A site that mixes aromatic and aliphatic side chains with polar groups and exposed backbone is awkward chemistry: a binder has to cover the greasy parts without burying polar atoms unpaired. The target here is a DUF4019 domain-containing protein from Gammaproteobacteria, and the binder is a nanobody (VHH).

Target sequence: MSHAKTWLQVVDAGNYSESWEKAAPFFQSQLSQANWDAALTKARSPLGALVSRIKLSSKAYSSLPGVDDGEYLIIQFQTDFKNKKNVTETLTLSKTEETWLPIGYFIR

Starting nanobody: QVQLQESGGGLVQPGGSLRLSCAASGRTISDAAGSWFRQAPGKEREFVAVAGQSGARTFYADSVQGRFTVSRDDAKNTVYLQMNSLKPEDTAVYYCAIRYNPLEVSGEYYWGQGTQVTVSA

Modelled complex:
Amino acid sequence: MSHAKTWLQVVDAGNYSESWEKAAPFFQSQLSQANWDAALTKARSPLGALVSRIKLSSKAYSSLPGVDDGEYLIIQFQTDFKNKKNVTETLTLSKTEETWLPIGYFIR
Amino acid sequence: QVQLQESGGGLVQPGGSLRLSCAASGRTISDAAGSWFRQAPGKEREFVAVAGQSGARTFYADSVQGRFTVSRDDAKNTVYLQMNSLKPEDTAVYYCAIRYNPLEVSGEYYWGQGTQVTVSA
């Protein structure tokens, strides 16, 4: 999914405010741009630079808790950063107006 | 452990208005997303509106855009839904929902018990 890769490149570059701007309206309704920036700074800063990212799974859904019925993808990655290996990233996308936009992202 | 109590439902004629309230207790909701859902008889629960943390944008389902307004008063730990120009198809049980982990879309929701809204002549 090139949309997921493109958006993650914005995140990897540390452009967290831009990643919020490029997310779906539903995502933007969940938290402010400032709080997103702060949350990602806290989550990503200790990890250091991206070393590798491997897709583990991609699962399609027609519904998810707390959103309208639609087209959704949940993609999980196994990701190594300079300072931490075997991190799991979870990215959720919705199809809006023929494009896939993020509605959620978290790291475990 | 947040408890949610909806109020403000009732019977109203088409074109009328209602204001729903969702009072939260046990935990502040200022750092959470506050949402409204509804479930009509024989249908699955559907999203209506969300008011995220301060500074977030509001978002509405297409079916209510322009007629409903979601808001919140964090000092009162309460989320509101102003419903105008009500139609028979708005008839449903309306649920308040709170999510503290907005980064996890599949994260846990806390639900109220619901309040009935009936729109009929």
């Amino acid at each position: 999914m090139s949309h997921a890769k493109t958006w993650l490149q914005v995140v990897d570059a540390g452009n967290y405010s831009e990643s919020w701007e490029k997310a779906a309206p539903f995502f933007q309704s969940q938290l402010s741009q400032a709080n997103w920036d702060a949350a990602l700074t806290k989550a990503r800063s200790p990890l250091g630079a991206l070393v590798s990212r491997i897709k583990l799974s991609s699962k399609a859904y027609s519904s998810l808790p707390g959103v309208d019925d639609g087209e959704y993808l949940i993609i999980q990655f196994q990701t190594d950063f300079k300072n931490k290996k075997n991190v799991t990233e979870t990215l959720t996308l919705s199809k809006t107006e023929e494009t896939w936009l993020p509605i959620g992202y978290f790291i475990r | 452990q947040v408890q949610l109590q909806e109020s403000g439902g009732g019977l109203v004629q088409p074109g009328g208005s209602l204001r729903l309230s969702c009072a939260a207790s046990g935990r502040t909701i200022s750092d959470a997303a506050g949402s409204w859902f509804r479930q009509a008889p024989g249908k699955e629960r559907e999203f209506v509106a969300v008011a995220g943390q301060s500074g977030a944008r509001t978002f509405y389902a297409d079916s209510v855009q322009g007629r409903f307004t979601v808001s919140r008063d964090d000092a009162k730990n309460t989320v509101y839904l102003q419903m105008n120009s009500l139609k028979p198809e708005d008839t449903a049980v309306y649920y308040c929902a709170i999510r503290y982990n907005p980064l996890e879309v599949s994260g846990e929701y806390y639900w109220g018990q619901g309040t009935q809204v009936t729109v009929s002549a």

All structures and binding effects come from a computer model's assessment of the interface, not from measurements. Residues are numbered sequentially along each chain, without an antibody scheme. Each variant is built on and compared with the best design so far, called the template.

### Positions 53 and 106

The first variant changes glutamine 53 to proline in CDR2 and serine 106 to leucine in CDR3. The starting nanobody cannot be placed reliably on the target, so neither old residue has assignable contacts.

Predicted affinity is higher, and this becomes the template. Pro53 rests against target Gln30 and Leu31, and Leu106 against target Pro65 and Ile74. Both replace polar groups with hydrocarbon, which plausibly suits these partners, but their contributions cannot be separated.

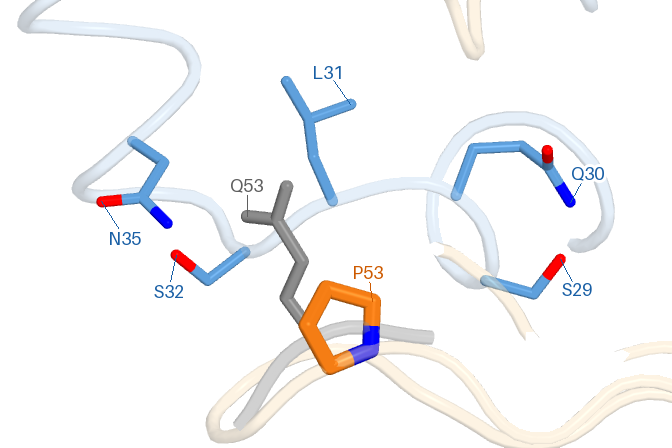
Glutamine 53 (gray) to proline (orange), with target Ser29, Gln30, Leu31, Ser32 and Asn35 in blue. Each close-up shows one of several predicted models, with close polar atoms joined by dashes; the text follows the consensus of the predictions, so the two can differ.

### Position 55

Glycine 55 to arginine replaces a CDR2 residue that grazes target Ser32. The variant ranks worse and is dropped. Arginine gets no further than grazing Ser32 either. Elsewhere the binder gains contacts with target Phe26 and Ser29, but its Ala33 leaves target Gln30 and its Pro53 leaves Leu31, suggesting an unprofitable shift.

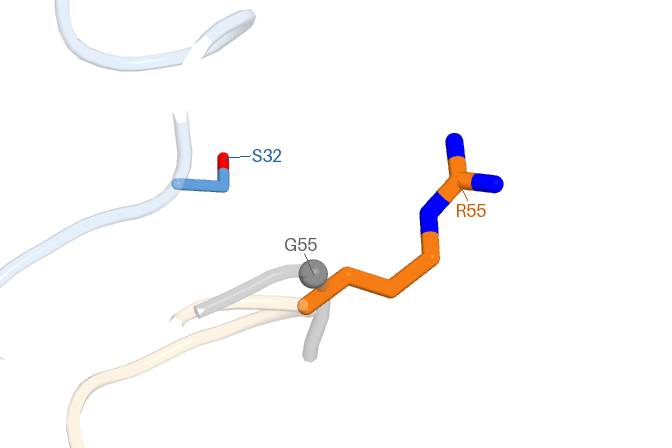
Glycine 55 to arginine, beside target Ser32.

### Position 58

Threonine 58 to serine trims a CDR2 residue in faint contact with target Ser29. Predicted affinity is about the same, and the template keeps threonine. Serine makes the same faint contact, so the missing methyl probably does little.

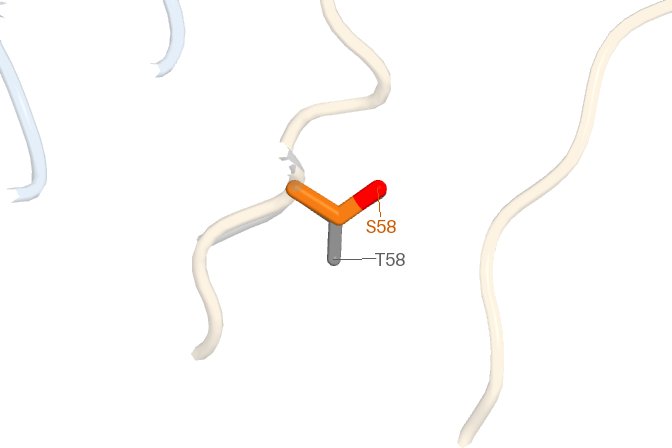
Threonine 58 to serine, with no target residue near enough to draw.

### Positions 52 and 57

This variant pairs glycine 52 to alanine with arginine 57 to phenylalanine, both in CDR2. Gly52 skims target Ser29. Arg57 lies against target Trp20 and Gln28 and hydrogen-bonds to Gln28, including backbone to backbone.

The predicted effect is strongly negative, with no dependable pose. Phenylalanine lacks arginine's hydrogen-bond donors, and alanine may crowd the loop; either could be responsible.

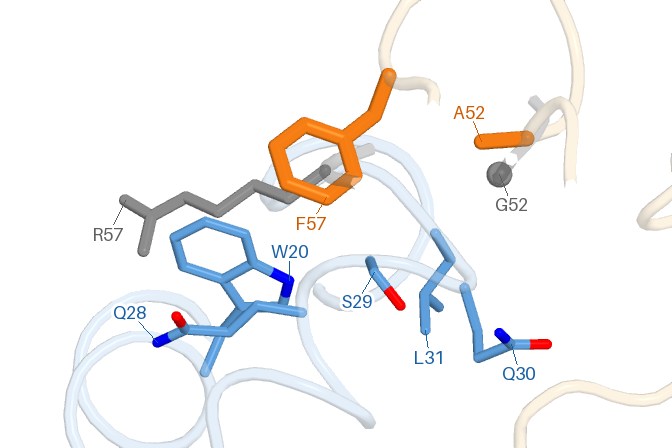
Arginine 57 to phenylalanine and glycine 52 to alanine, with target Trp20 and Gln28 through Leu31.

### Position 109

Tyrosine 109 to valine shrinks a CDR3 residue that sits on the target loop at Pro65 and Gly66. It is superior by the score and is carried forward.

Valine keeps both contacts. Framework Phe37 now meets target Val67, Phe47 trades Val67 for a backbone hydrogen bond to target Asp68, and binder Val50 reaches target Ser29. Binder Pro53 and Leu106 give up target Leu31 and Pro65, respectively. The smaller side chain may let the framework settle more comfortably against the loop.

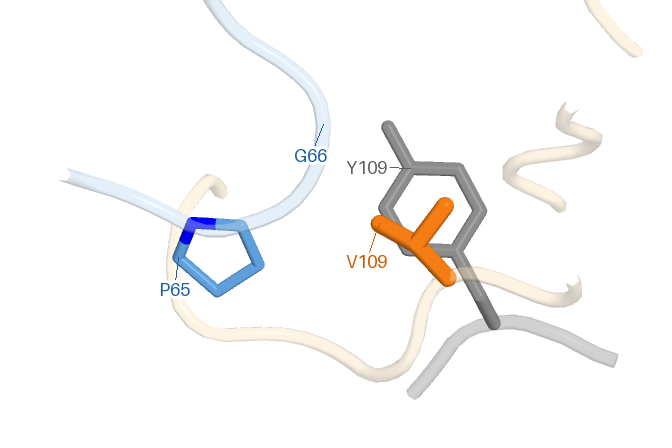
Tyrosine 109 to valine, with target Pro65 and Gly66.

### Position 53

Proline 53 to methionine alters the CDR2 residue now resting on target Gln30. Predicted affinity is lower, so proline stays. Met53 touches target Leu31 and forms a backbone hydrogen bond with Gln30, while binder Gly52 forms one with target Ser29. These gains do not explain the decline; perhaps proline's rigidity matters more.

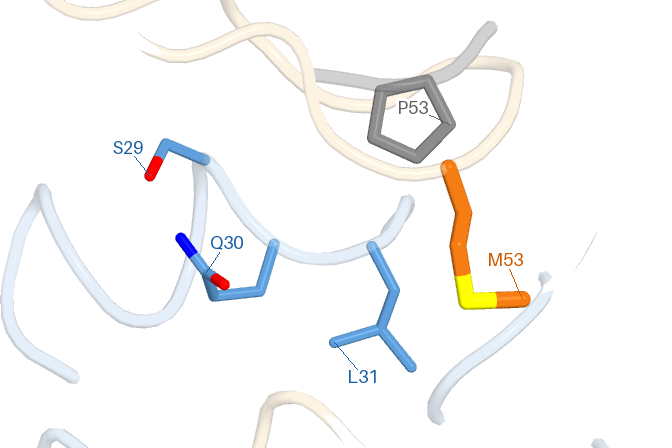
Proline 53 to methionine, with target Ser29, Gln30 and Leu31.

### Positions 56 and 106

Alanine 56 to valine in CDR2 comes with leucine 106 to tyrosine in CDR3. Ala56 nestles against target Ser29 and Leu31, and Leu106 against target Ile74. The pair ranks far worse, and the model cannot settle on a binding position. Both side chains grow, so crowding at either spot is plausible.

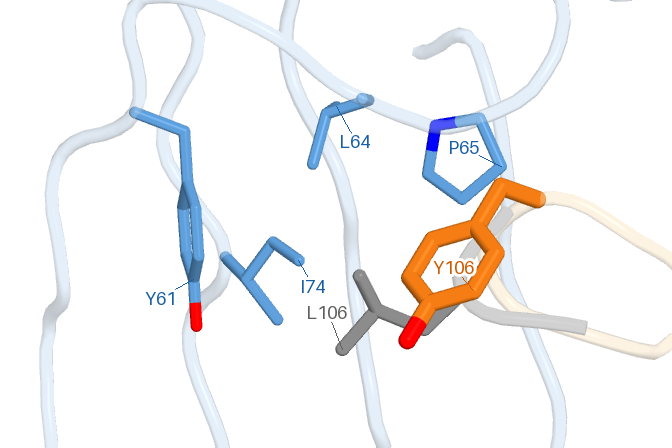
Leucine 106 to tyrosine, overlaid on the earlier design's pose, with target Tyr61, Leu64, Pro65 and Ile74.

### Position 56

Alanine 56 to glycine removes the methyl from the residue touching target Ser29 and Leu31. This is expected to hurt badly. Glycine only brushes target Gln28, Leu31 and Ser32. Binder Val109 also comes off target Pro65 and Gly66, although Leu106 regains Pro65. Alanine probably helps seat CDR2, by filling a small space or restraining the backbone.

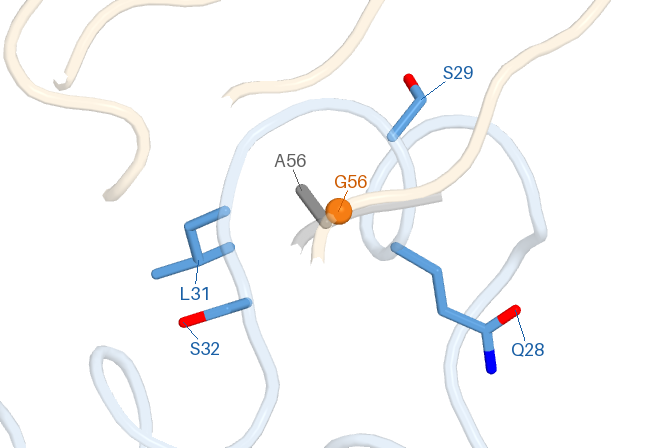
Alanine 56 to glycine, with target Gln28, Ser29, Leu31 and Ser32.

### Positions 55 and 109

Here the mutations are glycine 55 to lysine and valine 109 to glycine. Gly55 lightly touches target Ser32 and Gln33, while Val109 covers target Pro65 and Gly66. Predicted affinity is far lower, and no trustworthy pose emerges. Losing valine's packing, adding a long cation at 55, or both could account for it.

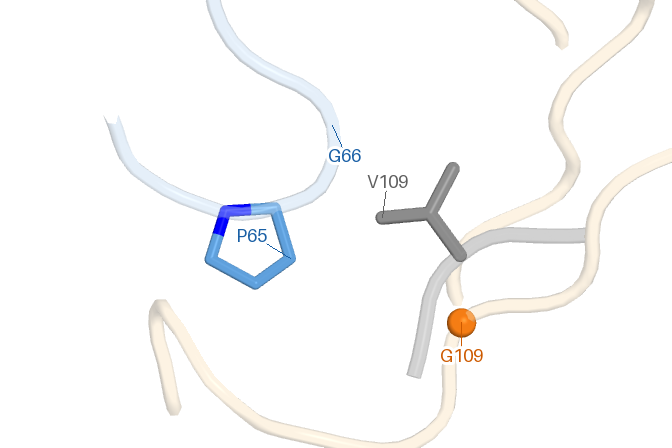
Valine 109 to glycine, with target Pro65 and Gly66.

### Position 104

Glutamate 104 to asparagine neutralizes a CDR3 residue that leans on target Phe106 and forms a salt bridge with target Arg108. The predicted effect is neutral, and glutamate is retained. Asparagine keeps the Phe106 contact without the salt bridge. The charge pair therefore seems to add little, as is common when water competes for both partners.

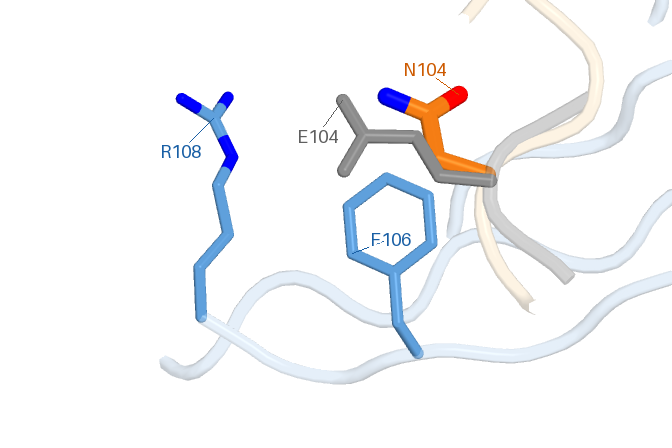
Glutamate 104 to asparagine, with target Phe106 and Arg108.

### Position 99

Arginine 99 to tyrosine replaces a CDR3 residue that hydrogen-bonds to the backbone of target Pro65. By the score it is far inferior, and its placement becomes uncertain. A rigid aromatic ring probably cannot deliver a donor to that carbonyl as flexible arginine does.

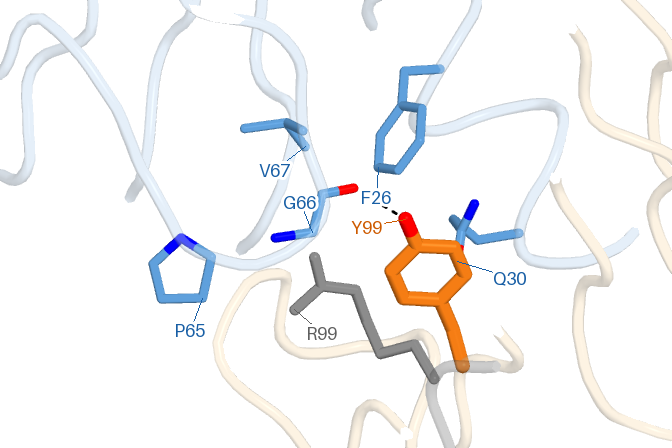
Arginine 99 to tyrosine, with target Phe26, Gln30 and Pro65 through Val67.

### Positions 33 and 57

Alanine 33 to aspartate in CDR1 accompanies arginine 57 to proline. Ala33 contacts target Gln30, while Arg57 engages target Trp20 and Gln28. The variant ranks far worse and has no reliable pose. Proline lacks both arginine's reach and a backbone NH, and aspartate may bury a charge, but neither mutation is tested alone.

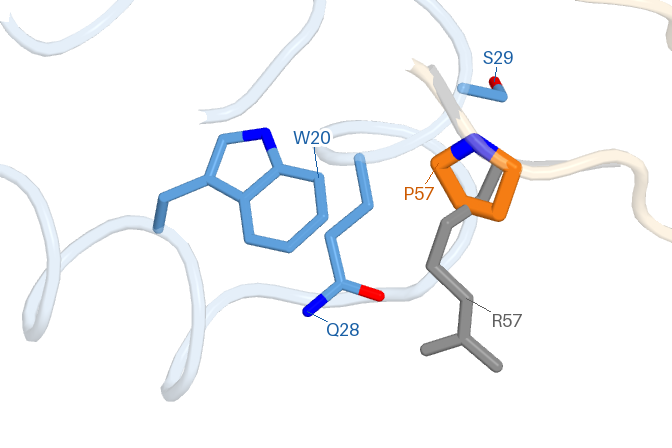
Arginine 57 to proline, overlaid on the earlier design's pose, with target Trp20, Gln28 and Ser29.

### Positions 103 and 107

In CDR3, leucine 103 to asparagine is combined with glycine 107 to threonine. Leu103 sits among target Phe27, Gln30, Leu31, Trp36 and Gly104, its backbone hydrogen-bonded to that of target Tyr105. Gly107 grazes target Pro65.

Predicted affinity is much lower. Asn103 keeps only the backbone bond, and Thr107 makes no consistent contact. A polar amide in a largely hydrophobic pocket is the likely problem, though threonine may contribute.

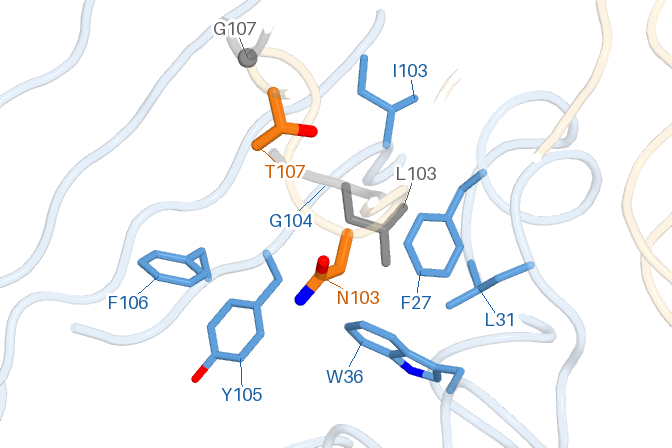
Leucine 103 to asparagine and glycine 107 to threonine, with target Phe27, Leu31, Trp36 and Ile103 through Phe106.

### Positions 105 and 107

This CDR3 variant changes valine 105 to methionine and glycine 107 to serine. Val105 contacts target Leu64, Thr92 and Ile103, while Gly107 skims target Pro65. It ranks far better, and both mutations enter the template.

Met105 keeps Thr92 and Ile103 and exchanges Leu64 for target Phe26, which binder Phe59 now touches too. Ser107 still only skims Pro65. Methionine's longer, flexible chain reaching an aromatic ring is an attractive explanation, but serine could also influence loop shape.

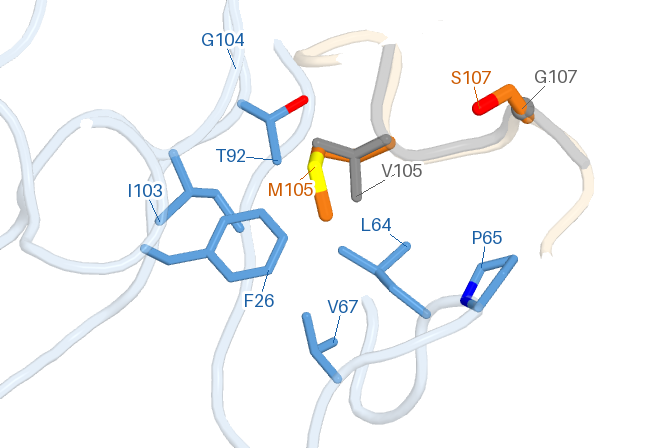
Valine 105 to methionine and glycine 107 to serine, with target residues including Phe26, Leu64, Pro65, Thr92 and Ile103.

### Positions 54 and 56

Serine 54 to glycine joins alanine 56 to glycine in CDR2. Ser54 brushes target Ser32, and Ala56 still rests on target Ser29 and Leu31. The predicted effect is heavily negative.

New backbone hydrogen bonds link binder Gly54 to target Asn35 and Gly52 to target Ser29. However, Gly56 makes only glancing contacts, and binder Ala33, Val50 and Phe59 lose packing against target Gln30 or Ser29. The earlier single mutation suggests that losing alanine is enough to explain this.

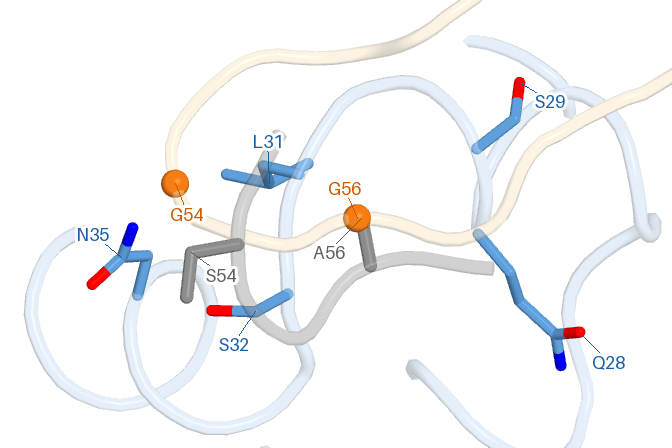
Alanine 56 and serine 54 to glycine, with target Gln28, Ser29, Leu31, Ser32 and Asn35.

### Position 56 again

Alanine 56 to glutamate introduces a charge where the binder meets target Ser29 and Leu31. The variant is far inferior by the score. Glutamate finds no lasting contact. Neighboring Arg57 rearranges, gaining other contacts but losing its backbone pairing with target Gln28, and binder Ala33 and Val50 lose packing. The spot appears too tight or too nonpolar for a carboxylate.

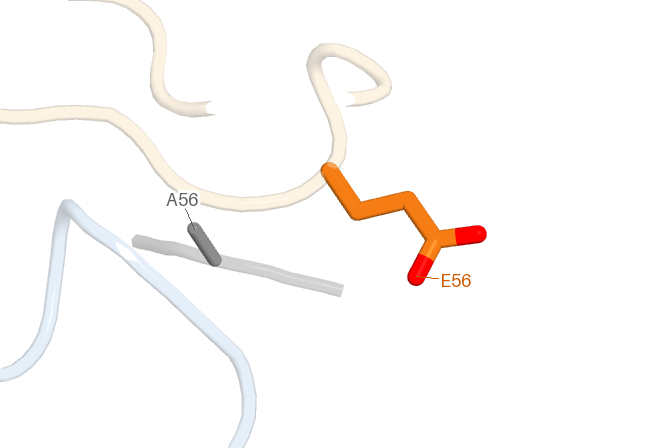
Alanine 56 to glutamate, with the old binder overlaid on the new pose and no target residue near enough to draw.

### The resulting design

The best design carries Pro53, Met105, Leu106, Ser107 and Val109. It ranks far better than the start, and its interface is confidently predicted.

Final sequence: QVQLQESGGGLVQPGGSLRLSCAASGRTISDAAGSWFRQAPGKEREFVAVAGPSGARTFYADSVQGRFTVSRDDAKNTVYLQMNSLKPEDTAVYYCAIRYNPLEMLSEVYWGQGTQVTVSA

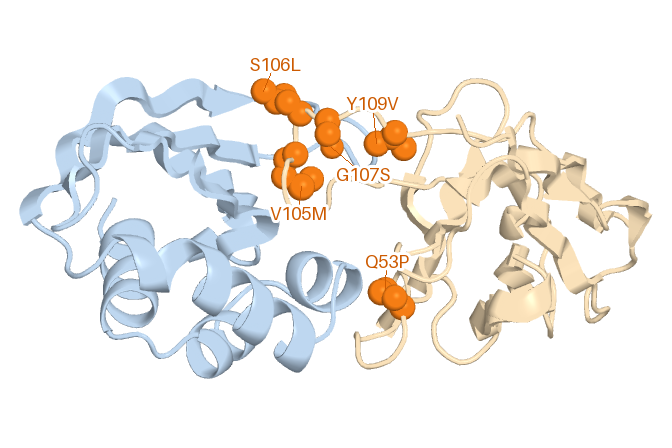
The whole complex, with the target pale blue, the binder pale orange and side chains changed from the start as orange spheres.

The predictions favor a hydrophobic CDR3: leucine at 103 among target Phe27, Leu31 and Trp36, methionine at 105 reaching target Phe26, and leucine at 106 on target Ile74, although each was only changed in a pair. Against the target's Pro65 and Gly66 loop, they prefer compact valine at 109 and hydrogen-bonding arginine at 99, each over tyrosine.

In CDR2, they favor a close fit along target Gln28 to Ser32, with rigid proline at 53, glycine at 55, small alanine at 56 and probably arginine at 57. The methyl of binder Thr58 and the charge of Glu104 look dispensable. The changes to avoid, as modelled, are long cations at 55, glycine or glutamate at 56, and probably a polar residue at 103.